# Tuning a nanobody's interface with a bacterial cytoplasmic protein

The target is a cytoplasmic protein from Pseudomonadota, or possibly one domain of it: MTALATDSNRVYELGDINQVPVKGSSIIYQGAAVGGHSSGYARPIQNGDKFLGFADEKIDNSGGGDGIKTVRVRKRGAILLDISGVVVGDINKSVYATDDNTFTLSDTNAVYIGQISRIDSSGVALVEFDVAALPPVLEE

The starting nanobody, numbered sequentially along its chain, is: QVQLQESGGGLVQAGGSLRLSCAASGNTSNIASMGWYRQAPGKEREFVAGIYLTIPSYADSVKGRFTISRDNAKNTVYLQMNSLKPEDTAVYYCAAHKYYEPDDYWGQGTQVTVSS

Predicted starting complex, target first:
Amino acid sequence: MTALATDSNRVYELGDINQVPVKGSSIIYQGAAVGGHSSGYARPIQNGDKFLGFADEKIDNSGGGDGIKTVRVRKRGAILLDISGVVVGDINKSVYATDDNTFTLSDTNAVYIGQISRIDSSGVALVEFDVAALPPVLEE
Amino acid sequence: QVQLQESGGGLVQAGGSLRLSCAASGNTSNIASMGWYRQAPGKEREFVAGIYLTIPSYADSVKGRFTISRDNAKNTVYLQMNSLKPEDTAVYYCAAHKYYEPDDYWGQGTQVTVSS
Repeated sequence: MTALATDSNRVYELGDINQVPVKGSSIIYQGAAVGGHSSGYARPIQNGDKFLGFADEKIDNSGGGDGIKTVRVRKRGAILLDISGVVVGDINKSVYATDDNTFTLSDTNAVYIGQISRIDSSGVALVEFDVAALPPVLEE
Repeated sequence: QVQLQESGGGLVQAGGSLRLSCAASGNTSNIASMGWYRQAPGKEREFVAGIYLTIPSYADSVKGRFTISRDNAKNTVYLQMNSLKPEDTAVYYCAAHKYYEPDDYWGQGTQVTVSS
């Protein structure tokens, strides 16, 4: 591939929704944090995965092979998450997932997903996320 | 709004081969995956083989014996079944999965019978 010498027709999307192939023997529930296995297929997030967004639907691929189903994910937005013990001083801190429904401020055995935008109520934070953004380099 | 038509089933001796076809018609845009499932009498439907874009996957029980392929120009998926065993006897169903749709489309099935 070389630099363009003529116009290129590009096809654009809004960029907040993605549709990704689902790993075999997996169930992804609506609202799950979705991770990319090293093979490239989506699954309920686990340590070592790349964060792909939050599932916008349930997909049951428990009886299928890799990629036989796909799942719609929200890859950018703001989501209310349960984070135990979260306080106002935690605004702008990084949030990590240890599984598809467990969120923490610790990066230990966890995958970065986004940052706290506000505290909504006791133990509930609004978390801004964008799968294309790198984790911020902030003091702990 | 996707119709799937299976063909190629029949009776075959153990050790023989069959090739199943599944043609998709109707609104075939955005079909991400096509595949085959099977159901023997008294058993649950089970995955056999699937193809995501051009990348195949197989159930362990058929690896090395079955090959799935896809002709995108004809919106058709094929299942080449070699070294057939009596345990492969079942109704074989074609399925198609579209992007942004959680429910798959299904054919009516084609009978495969492997005699010993």

All structures and outcomes here come from computer prediction rather than measurement.

## CDR1 and CDR2

The first variant carries the swap Y52H in the binder's CDR2, and it comes out behind the starting design in the prediction. Tyr52 rests against the target's Pro21 and Gly67, and histidine keeps both neighbours. Proline and glycine offer surfaces that suit a flat aromatic ring, so the smaller, more polar histidine may simply cover them less well. The starting design remains the parent, the best design so far and the base for the next swap.

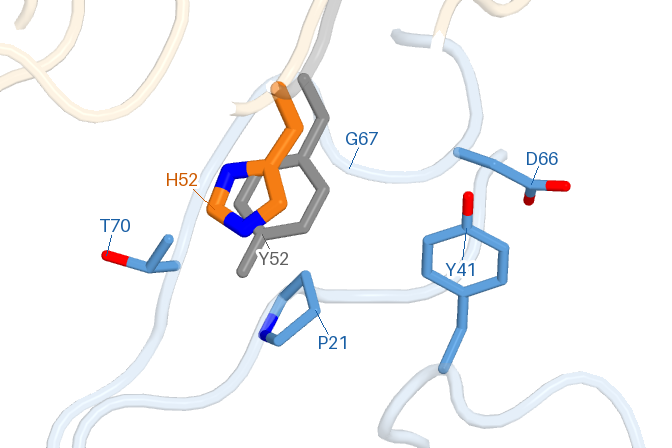
Y52H is shown near the target's Pro21, Gly67 and Thr70, with the old side chain gray, the new one orange and target residues blue. The close-ups each come from a single predicted structure, whose polar contacts are dashed; only those that persist from model to model count as bonds in the text.

For S29F, in CDR1, the predicted effect is positive, and this variant becomes the parent. Neither serine nor phenylalanine makes lasting contact with the target here. Elsewhere, the binder's Ser57 loses its packing against target Gly65, and the backbone of its Tyr100 loses a hydrogen bond to target Gln19. The contacts do not explain the gain.

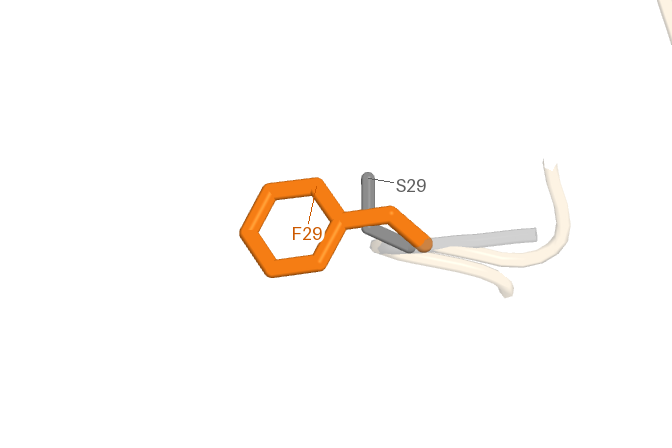
S29F is shown with no target residue near enough to draw.

With S33F, also in CDR1, the nanobody is predicted to bind far more weakly, so the swap is dropped. Ser33 hydrogen-bonds to the backbone of target Gly67 and fits against Ile68 in the same loop. Phenylalanine cannot make that bond and is probably too bulky for a spot so close to the backbone. The variant has no reliable modelled complex in which to check this.

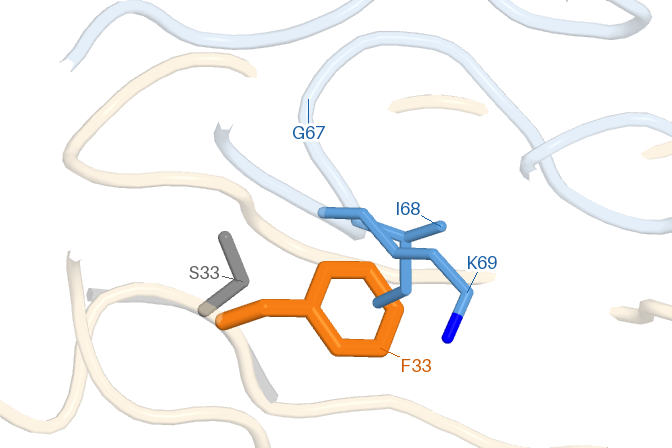
S33F is laid onto the parent's pose beside the target's Gly67, Ile68 and Lys69.

Y52L comes out far behind in the prediction and is discarded. In the current parent, Tyr52 lies against the target's Thr70 as well as Pro21 and Gly67, whereas the leucine variant cannot be placed with confidence. Leucine is hydrophobic but branched, which suggests that a greasy side chain is no substitute for a flat ring here.

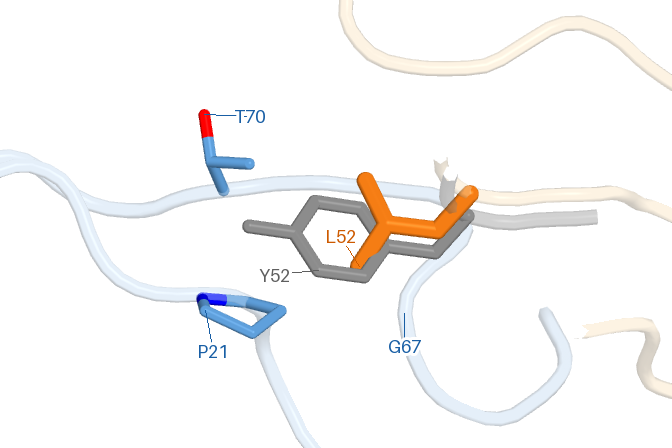
Y52L is shown with the target's Pro21, Gly67 and Thr70.

The CDR2 variant I55Y is predicted to bind more tightly and takes over as parent, with Phe29 retained. Ile55 only grazes the target's Tyr41, and the new tyrosine does the same. Aromatic rings can interact favorably, but so faint a contact leaves the cause uncertain.

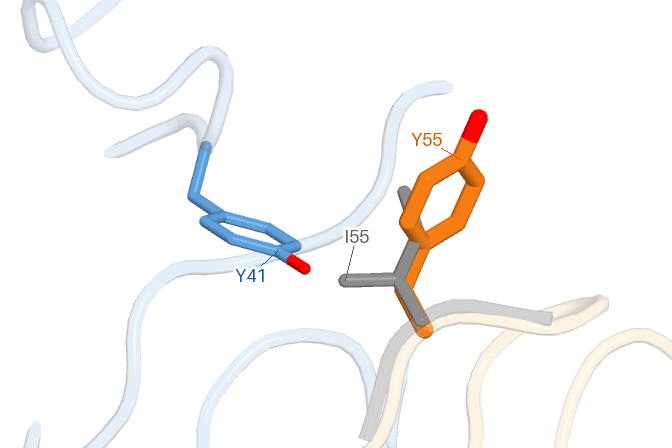
I55Y appears next to the target's Tyr41.

Enlarging that ring with Y55W leaves the prediction about level, and Tyr55 stays. Tryptophan also just brushes target Tyr41, so its extra surface apparently goes unused.

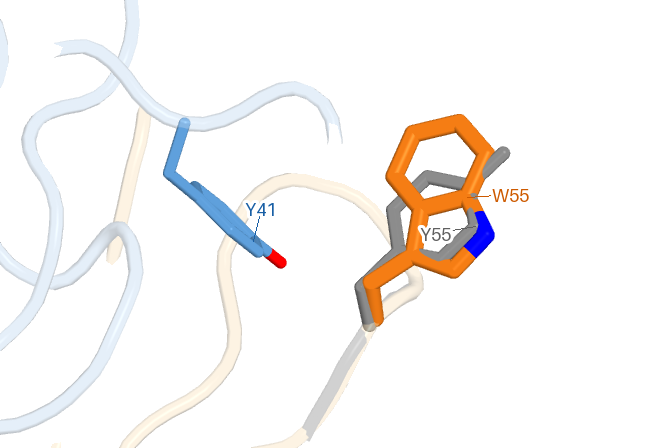
Y55W is drawn with the target's Tyr41.

Y52R has a strongly negative predicted effect and is set aside. The ring that covers the target's Pro21, Gly67 and Thr70 is gone, and no dependable binding arrangement emerges. A long, flexible, charged side chain is plausibly a poor match for this uncharged patch.

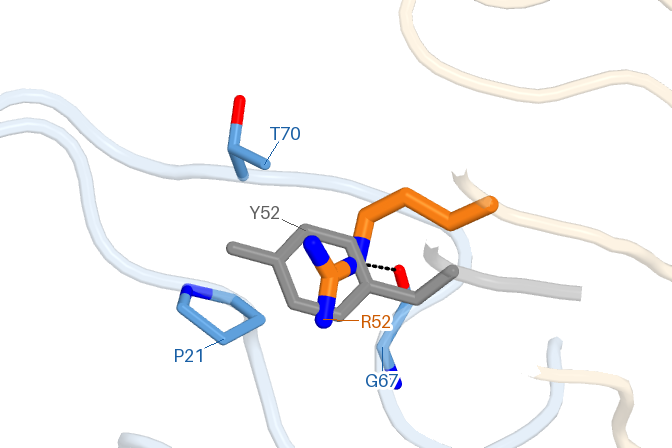
Y52R is shown beside the target's Pro21, Gly67 and Thr70.

One position earlier, I51V makes little predicted difference, so the parent is unchanged. Ile51 has only a glancing contact with target Ile68. Valine, a carbon smaller but still branched and hydrophobic, preserves it.

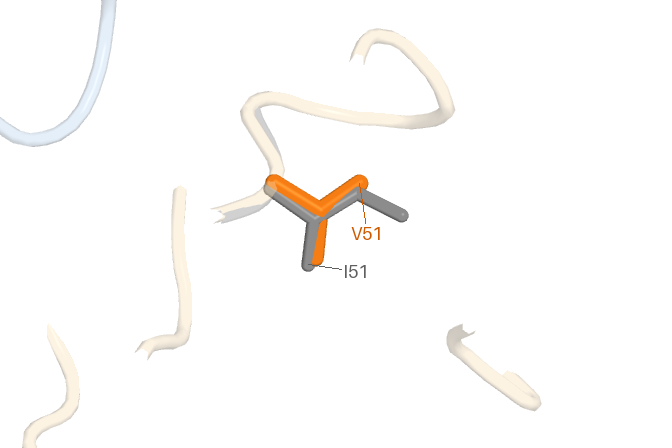
I51V is shown with no target residue within drawing range.

The I51D variant falls behind in the prediction and is not kept. Aspartate loses even the light touch on target Ile68. Since that contact is marginal, the cost may lie within the nanobody: this position typically faces the hydrophobic interior, where valine would fit better than a charge.

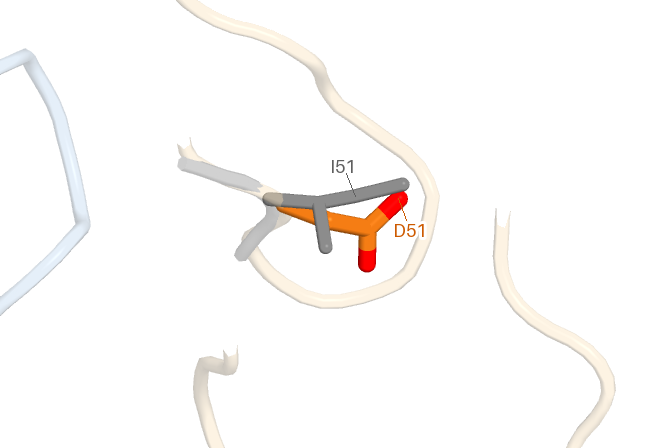
I51D appears without target residues, as none is close enough.

## CDR3 and the neighbouring loops

Y99G removes a whole side chain from CDR3, and the variant is roughly even with the parent in the prediction. Tyr99 lies against the target's Gln19 and Thr70, which glycine scarcely reaches. The tyrosine stays, but a visible contact evidently need not contribute much.

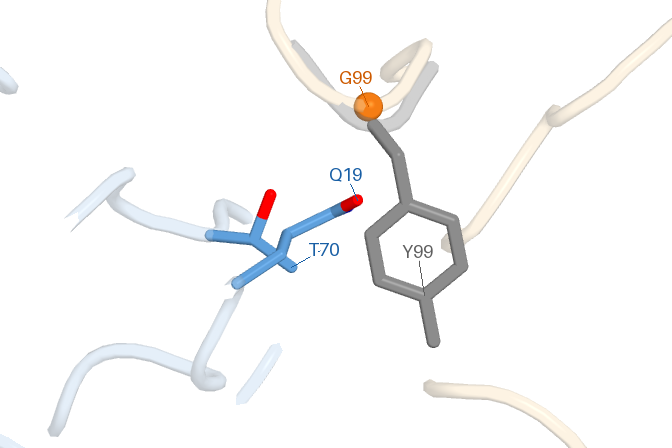
Y99G is shown with the target's Gln19 and Thr70.

Back in CDR1, S33Y lands far behind in the prediction and is dropped. The parent's serine bonds to the backbone of target Gly67 and touches Ile68, while the variant yields no trustworthy pose. Tyrosine has a hydroxyl too, but at the far end of a large ring, so bulk is the likely problem, as with phenylalanine.

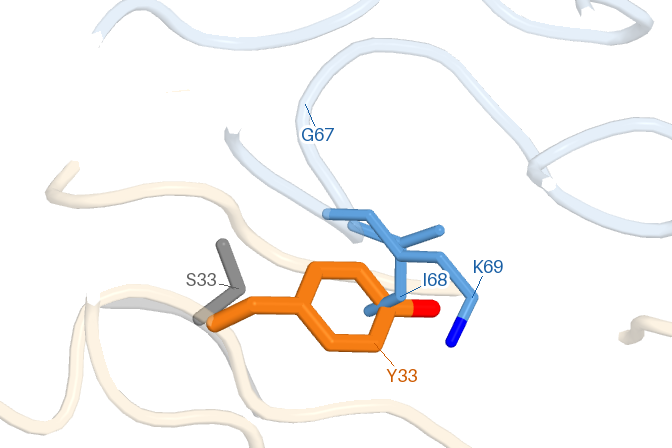
S33Y is overlaid on the parent's pose near the target's Gly67, Ile68 and Lys69.

The CDR2 variant Y52Q is predicted to bind far more weakly, and Tyr52 remains. Without the ring over the target's Pro21, Gly67 and Thr70, the complex again cannot be modelled confidently. Glutamine can form hydrogen bonds, yet it joins leucine and arginine in costing much more than aromatic histidine does. The ring itself seems to be what matters most.

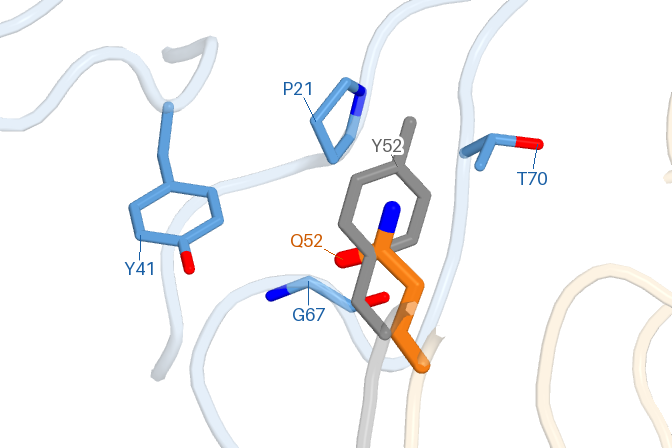
Y52Q is drawn among the target's Pro21, Tyr41, Gly67 and Thr70.

Y100S, in CDR3, comes out ahead in the prediction and joins S29F and I55Y in the new parent. Tyr100 leans on the target's Gln19 and Arg72, whereas serine hydrogen-bonds to both. These strand residues have polar tips, and a small hydroxyl partner may suit them better than a bulky ring.

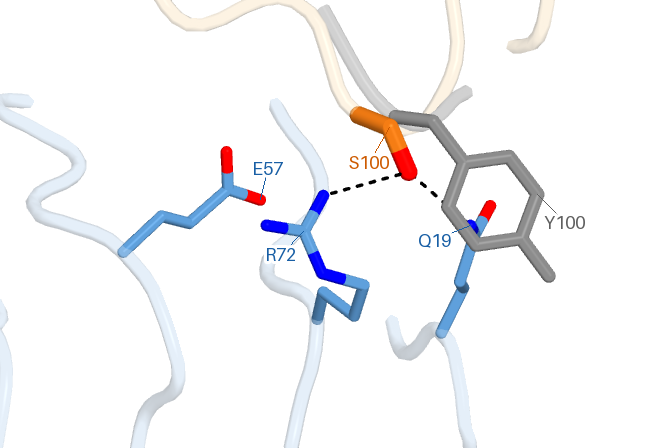
Y100S is shown with the target's Gln19, Glu57 and Arg72.

The predicted effect of D104A is strongly negative, so Asp104 is retained. This CDR3 aspartate forms a salt bridge with target Lys69, while alanine has no lasting contact. The binder's His97 also loses its packing and hydrogen bonds to target Thr70, including the bond to its backbone, and picks up a contact with target Ile68. The salt bridge may therefore both attract the target and help hold CDR3 in position.

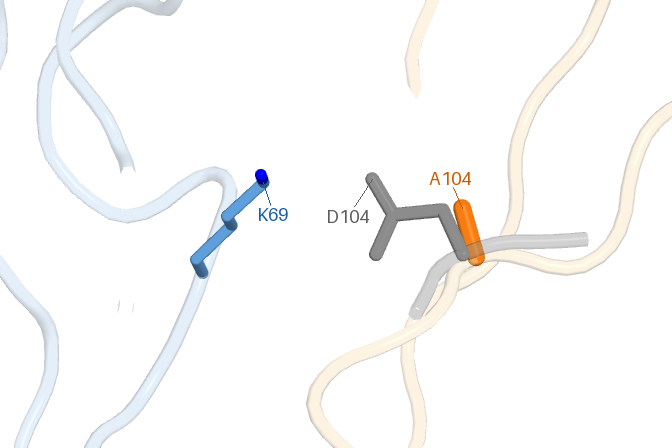
D104A appears beside the target's Lys69.

With S100W, the nanobody is predicted to bind more weakly, and Ser100 stays. Tryptophan spreads over the target's Ile17, Asn18, Gln19 and Arg72 and bonds to Gln19 through its own backbone, but serine's side-chain hydrogen bonds are gone. Elsewhere, binder Ser57 regains contact with target Gly65, and binder Tyr52 loses target Thr70. As with tyrosine, broad packing here seems to be worth less than well-placed polar bonds.

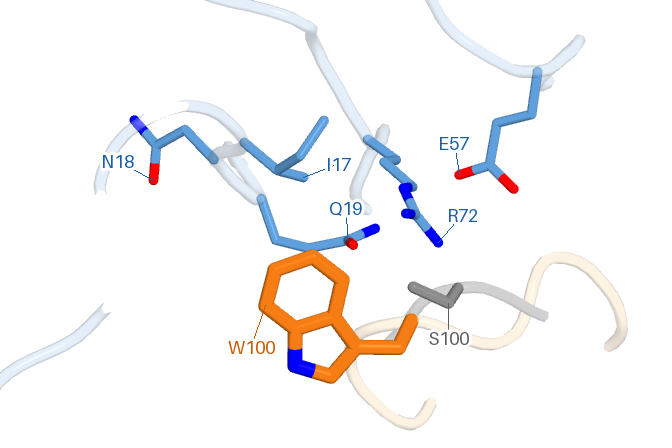
S100W is shown among the target's Ile17, Asn18, Gln19 and Arg72.

S33T adds a methyl group in CDR1, and the variant trails the parent in the prediction, so it is not adopted. Threonine keeps the bond to target Gly67's backbone and the contact with Ile68. It also presses on Gly67, and the binder's Tyr37 now reaches Ile68. No lost contact explains the decline, though crowding would fit the much larger penalties for aromatic residues here.

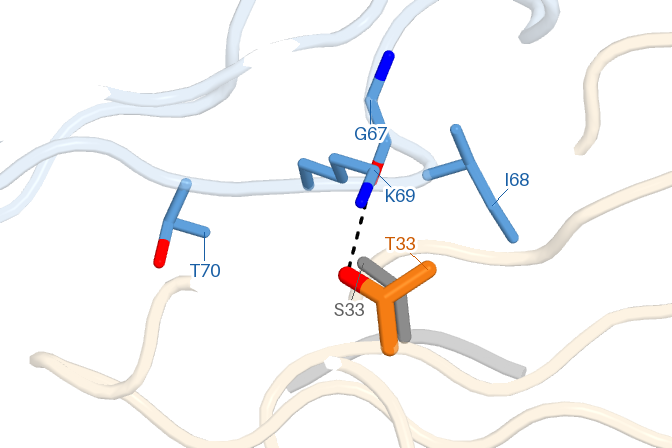
S33T is drawn with the target's Gly67, Ile68, Lys69 and Thr70.

P102Y, in CDR3, is about neutral in the prediction, and the parent keeps its proline. Pro102 skims the target's Glu57, Lys58, Ile59 and Lys69, while tyrosine settles against Lys58 and Ile59. The firmer contact brings no clear benefit, perhaps because it comes at the cost of proline's rigidity.

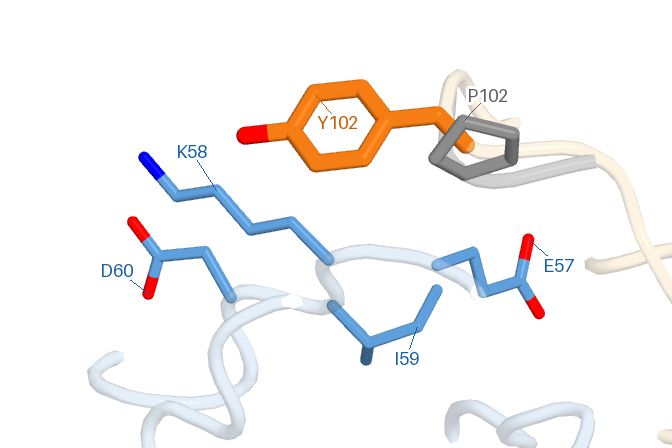
P102Y appears near the target's Glu57, Lys58, Ile59 and Asp60.

## The whole interface

The best design combines S29F, I55Y and Y100S. It comes out far ahead of the starting nanobody in the prediction, with a confidently modelled interface.

Its sequence is: QVQLQESGGGLVQAGGSLRLSCAASGNTFNIASMGWYRQAPGKEREFVAGIYLTYPSYADSVKGRFTISRDNAKNTVYLQMNSLKPEDTAVYYCAAHKYSEPDDYWGQGTQVTVSS

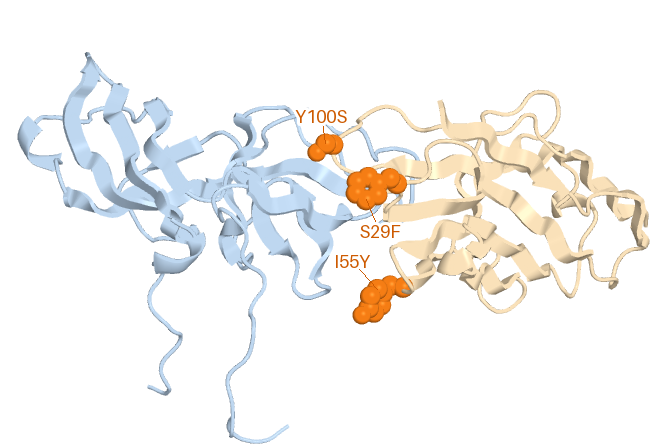
The final complex is shown with the target pale blue, the binder pale orange and the side chains that differ from the start as orange spheres.

Along the target's loop from Gly64 to Ile68, the predictions favor a small serine at binder position 33, bonded to Gly67's backbone. They also favor tyrosine at 52, covering target Pro21, Gly67 and Thr70. The binder's Phe47 and Ser57 contact this loop too, though neither is varied.

In CDR3, the predictions favor polar partners: Asp104 for target Lys69, and Ser100 for target Gln19 and Arg72, with His97 remaining bonded to target Thr70. Away from the main contacts, the binder's Phe29 and Tyr55 help for unclear reasons, while positions 99 and 102 tolerate the swaps tried.

The changes to avoid, according to the predictions, are enlarging Ser33, replacing Tyr52 (especially with a non-aromatic residue), putting an acid at 51, returning a large ring to 100 and removing the salt bridge at 104.